# Nanobody design against an IPT/TIG domain-containing protein

The target was an IPT/TIG domain-containing protein from Actinomycetes.

Target sequence: MPVRVTTPGGTSNGESFTYSASLPPKLVAVTPQSARTGDTIVIFGCKVNRARSVAFGGHPAESFTVLSDNVILAVVPSGTGTVPVTVTTPAGTSNPVRFTYT

Starting nanobody, numbered sequentially along the chain: QVQLQESGGGLVQAGGSLRLSCAGSGRLSDFLVVAWFRQAPGKEREFVSSILMSNGAAVYRDSVKGRFTIARDNAANAVYLQMNSLKPEDTAVYYCAAYSQSDKYLYWGQGTQVTVSS

All structures and changes in binding were predicted, and none was measured.

## The binder loops over target F44 and V42

The first mutant combined S50H in CDR2 with Y99V in CDR3. The predicted verdict was a large gain, and it became the working design. Serine 50 had rested against target F44; histidine kept that contact and also packed against and hydrogen-bonded to target T31. Tyrosine 99 had lain on target L67 and L73, whereas valine met V42 and L73. The binder shifted, bringing its L32 onto target V42 and its Q101 into a hydrogen bond with target T40. The smaller valine may have allowed closer seating, but neither replacement was tested alone.

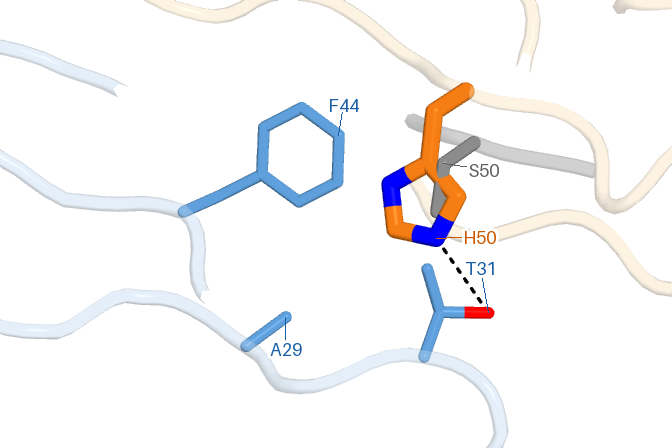
S50H beside target A29, T31 and F44, with the old side chain gray, the new one orange and target residues blue. Each close-up shows one of several predicted models, with close polar atoms joined by dashes; only those that persist from model to model count as bonds in the text.

With V99W and Q101M in CDR3, the nanobody was likely a far poorer binder than the working design. No reliable bound structure emerged. Tryptophan may have been too bulky for valine's place against target V42 and L73, and methionine lacked the amide through which glutamine bonded to target T40.

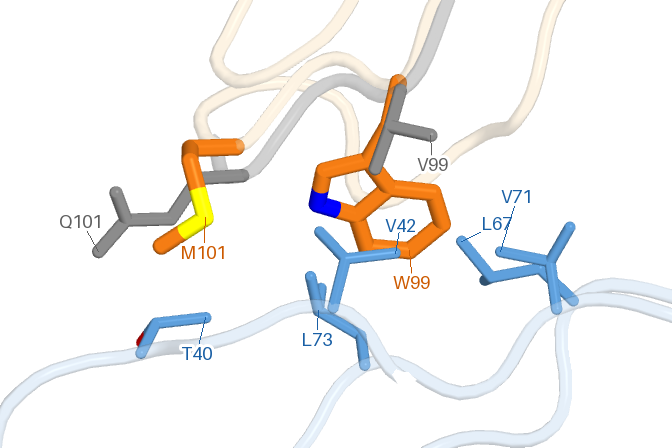
V99W and Q101M laid onto the earlier pose, near target T40, V42, L67, V71 and L73.

As long as L52F in CDR2 and L106I in CDR3 were included, the binder was expected to underperform the working design. Phenylalanine kept leucine's contact with target P32 and added T31, while isoleucine still lay on target L67 and V71. Binder V99, however, lost target V42. Either change in shape may have nudged the binder off this hydrophobic spot.

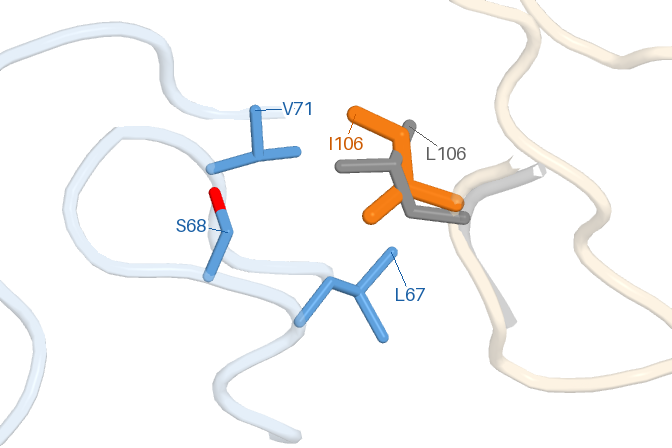
L106I beside target L67, S68 and V71.

Relative to the working design, L32F in CDR1 with N55D in CDR2 seemed to leave predicted complex formation unaffected. Leucine 32 had touched target V42, and the larger ring spread over P32, T40, I41 and L73 as well. Residue 55 stayed off the target in both forms. Broader contact brought no evident benefit, and the pair was not kept.

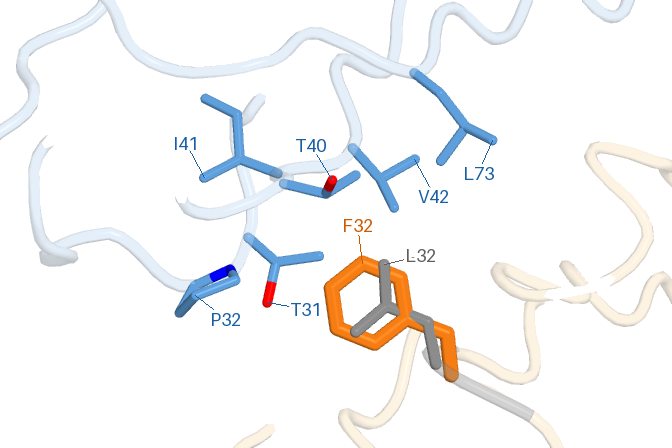
L32F among target T31, P32, T40, I41, V42 and L73.

## CDR3 and its neighbors along target L67 and L73

The S100T, Y105F form of CDR3 was predicted to grip the target less tightly than the working design. Serine 100 had only grazed target L73, and tyrosine 105 target L67; neither new side chain held a steady contact. Binder Q101 also lost its hydrogen bond to target T40. Threonine's branching may have altered the loop's shape.

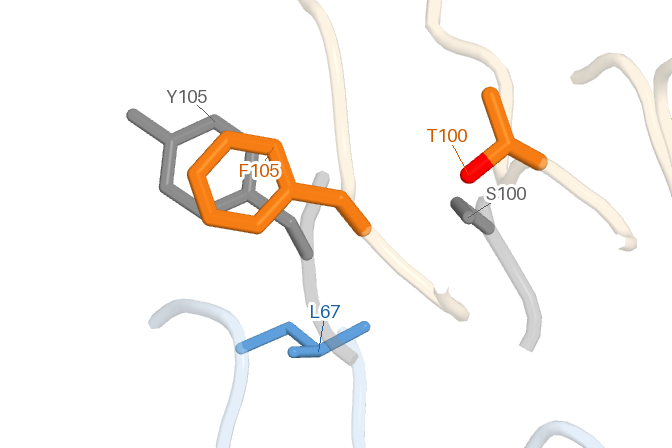
S100T and Y105F near target L67.

Under L32Y in CDR1 and L106K in CDR3, predicted binding was far worse, and the complex could not be modelled with confidence. Both leucines had covered hydrophobic target residues, L32 on V42 and L106 on L67 and V71. A ring had been tolerated at 32, so the charged lysine was the stronger suspect, although tyrosine's hydroxyl could also have interfered.

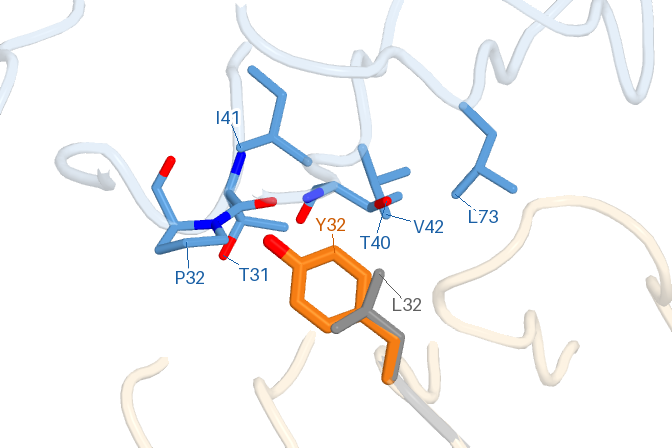
L32Y laid onto the earlier pose, among target T31, P32, T40, I41, V42 and L73.

Next came K104F with Y105T, both in CDR3. The computed verdict was a large loss. Phenylalanine retained lysine's contact with target L73 and reached T40, while threonine gave up the faint touch on target L67. Elsewhere, binder V33 and V99 both left target V42, and binder L52 left target P32. The ring's local gain appeared to come at the expense of the central packing.

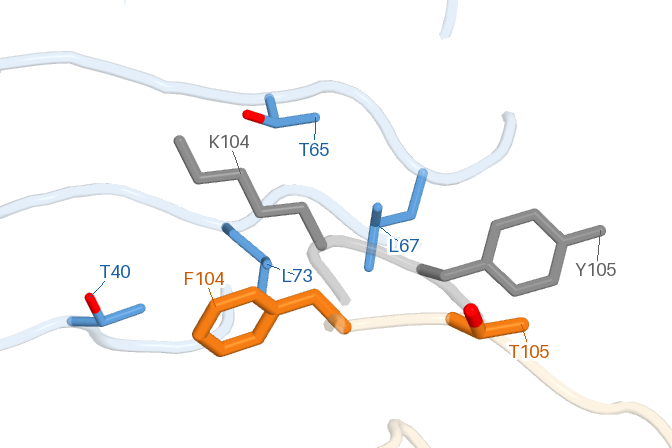
K104F and Y105T near target T40, T65, L67 and L73.

L52F in CDR2, now paired with S100F in CDR3, likely made a much poorer binder than the working design. No dependable pose was found. Rings had replaced a leucine on target P32 and a serine that merely brushed target L73, so crowding was plausible at either site. L52F had now accompanied losses with different partners, which cast suspicion on it without isolating it.

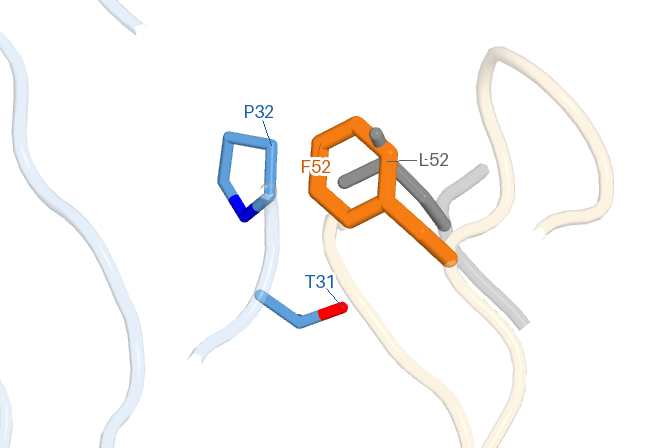
L52F beside target T31 and P32.

With V33L in CDR1 and K104L in CDR3 included, the binder was expected to fall far short of the working design. Its placement on the target became uncertain. Valine 33 had fitted against target V42 and F44, where a longer side chain might not find room. Leucine at 104 could in principle suit target L73, but like phenylalanine it removed the polar tip of the lysine.

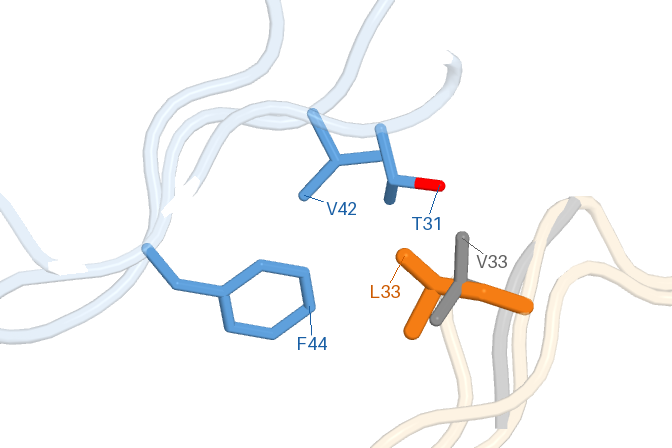
V33L laid onto the earlier pose, beside target T31, V42 and F44.

Relative to the working design, V59I in CDR2 with V99R in CDR3 was predicted to strongly disfavor complex formation. The modelling gave no trustworthy arrangement. The replacement at 59 was conservative, at a site that just skimmed target A29. Arginine at 99 was the likelier cause, since it put a long, charged side chain where valine had met target V42 and L73.

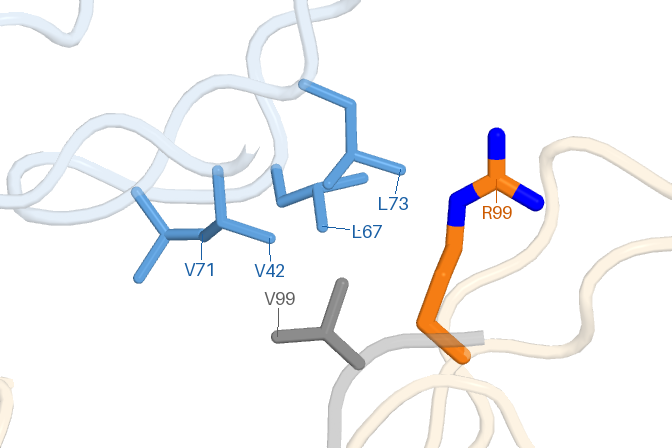
V99R near target V42, L67, V71 and L73.

## Target T31, F44 and the surrounding surface

The form carrying H50S in CDR2 and D103L in CDR3 was predicted to grip the target far more tightly, and it became the working design, retaining V99. The restored serine hydrogen-bonded to target T31 and packed against T31 and F44, as histidine had. Binder F47 regained target A29, and binder V59 settled on target T31 and Q33, perhaps because serine took less room. Residue 103 had no lasting contact before or after, so any benefit from removing its charge was not explained by contacts. The credit could not be divided, but histidine was evidently not needed.

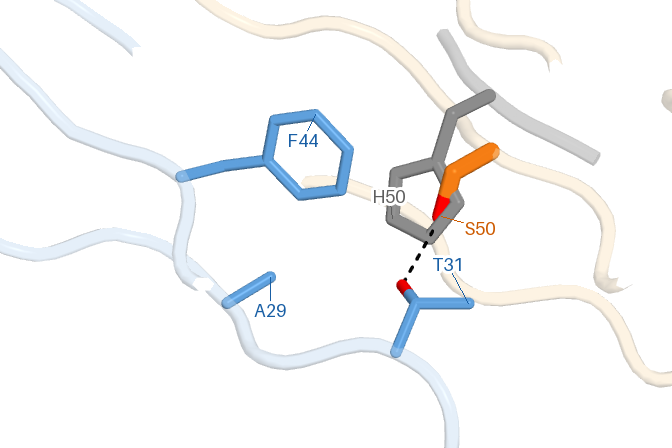
H50S beside target A29, T31 and F44.

Under A35P in CDR1 and Y105V in CDR3, predicted binding was about the same, and the working design stayed. Proline lay on target F44 as alanine had, and valine still grazed target L67. Binder V33 lost target T31 and F44, and binder S50 lost its hydrogen bond. Binder V59 gained target A29 and binder V99 gained target L67, which may have compensated.

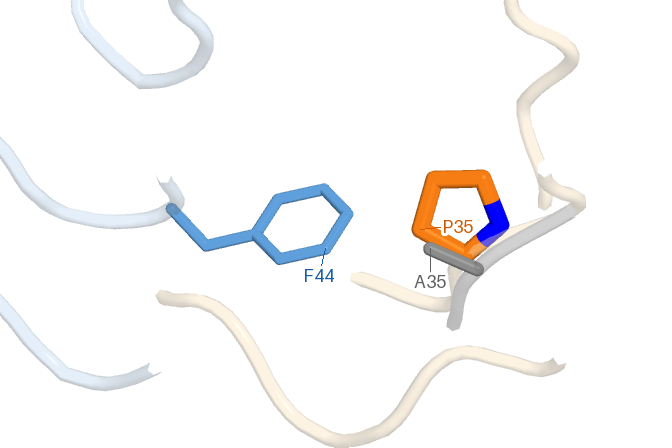
A35P against target F44.

## The CDR3 side of the interface

Q101V and Y105H were then tried together in CDR3. The predicted verdict was neutral, and neither was kept. Valine packed on target T40 without glutamine's hydrogen bond, and histidine brushed target L67 as tyrosine had. That bond therefore seemed dispensable here, so its loss alone was a weak explanation for the earlier setbacks.

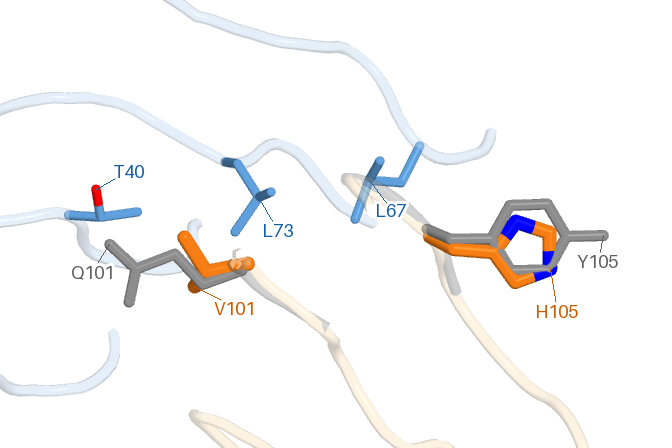
Q101V and Y105H near target T40, L67 and L73.

L32E in CDR1 with L106Y in CDR3 likely gave a far poorer binder than the working design. Glutamate abandoned target V42, as might be expected of a charge facing a hydrophobic surface. Tyrosine kept target L67 but traded V71 for S68. Binder V33 also lost target V42, and the binder's framework residue F37 lost target V71, suggesting that the disturbance spread beyond the replaced sites.

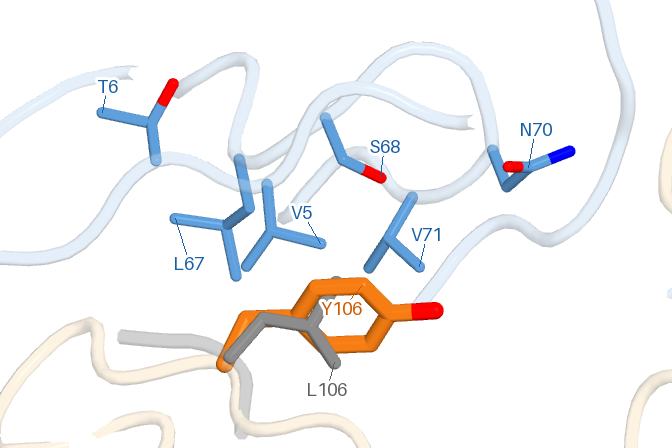
L106Y, with the old binder laid onto the new pose, near target L67, S68, N70 and V71.

As long as S100R and K104H were included in CDR3, the binder was expected to track the working design closely. Arginine lost serine's light touch on target L73. Histidine kept lysine's packing on L73 and added a hydrogen bond to target T65, while binder V99 reached target L67. Arginine's tolerance argued against a simple size limit at 100, and histidine's suggested that 104 accepted a ring if it was polar. The pair was not carried forward.

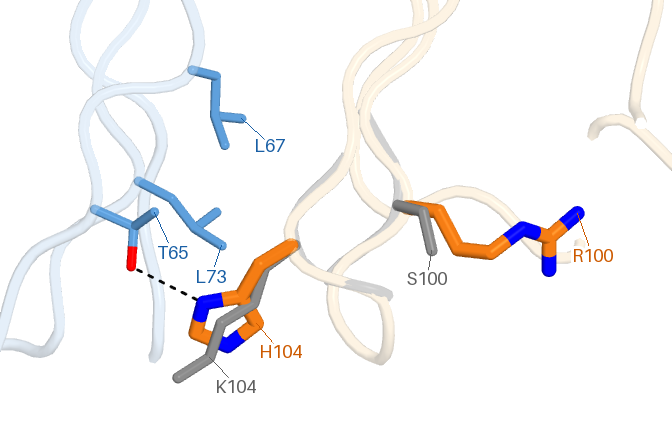
K104H and S100R near target T65, L67 and L73.

Relative to the working design, S100N with Y105F in CDR3 seemed to leave predicted complex formation unchanged, and it was not kept. Asparagine skimmed target L73 and phenylalanine skimmed target L67, just like their predecessors. This pointed toward threonine in the earlier S100T, Y105F loss, although the working design had changed in between.

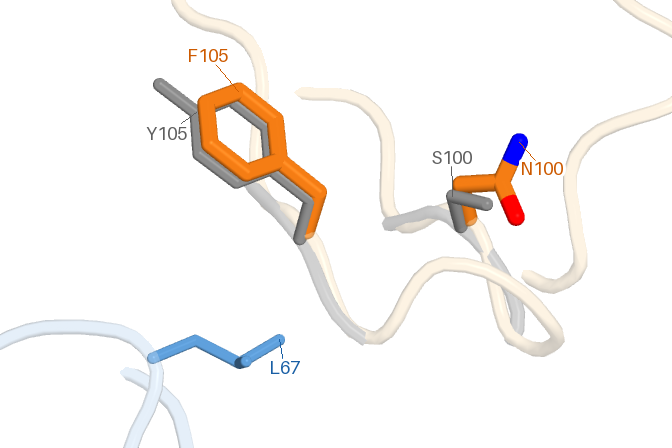
Y105F and S100N near target L67.

## The whole interface

The best design was the H50S, D103L mutant. It differed from the start only by Y99V and D103L, and was predicted to bind far better, with a confidently modelled interface.

Final sequence: QVQLQESGGGLVQAGGSLRLSCAGSGRLSDFLVVAWFRQAPGKEREFVSSILMSNGAAVYRDSVKGRFTIARDNAANAVYLQMNSLKPEDTAVYYCAAVSQSLKYLYWGQGTQVTVSS

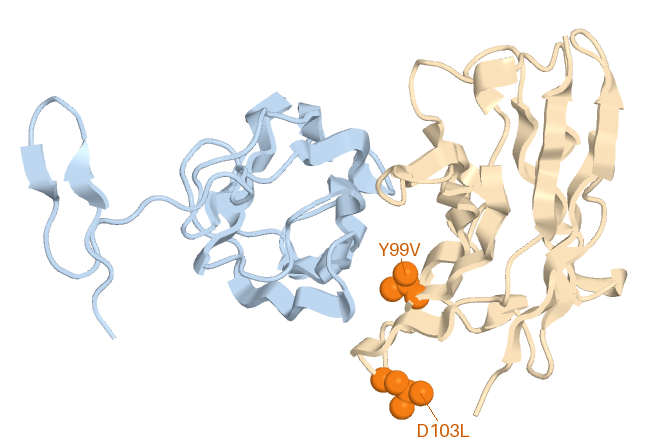
The final complex, with the target pale blue, the binder pale orange and side chains that differ from the start as orange spheres.

The predictions favored close, nonpolar cover of the target's strands. Target F44 was surrounded by binder V33, A35, F37, F47 and S50, and target V42 by binder L32, V33 and V99. Binder L52 covered target P32, and binder L106 covered target L67 and V71. On the polar side, binder S50 hydrogen-bonded to target T31, the backbone of binder R45 bonded to target N70, and binder E44 formed a salt bridge with target K47. Apart from A35P, the framework-side contacts around F44, N70 and K47 were left unprobed.

Because replacements came in pairs, the preferences remained inferences. The predictions favored valine at binder positions 33 and 99, leucine at 52 and 106, leucine or phenylalanine at 32, and lysine or histidine at 104. Serine at 50 with leucine at 103 was the preferred combination. Positions 100, 101 and 105 accepted some variety without improvement. The changes to avoid were charges at 32, 99 or 106, added bulk at 33, 52, 99 or 106, and purely hydrophobic side chains at 104. Above all, the predictions favored preserving the packing on target V42 over adding contacts elsewhere.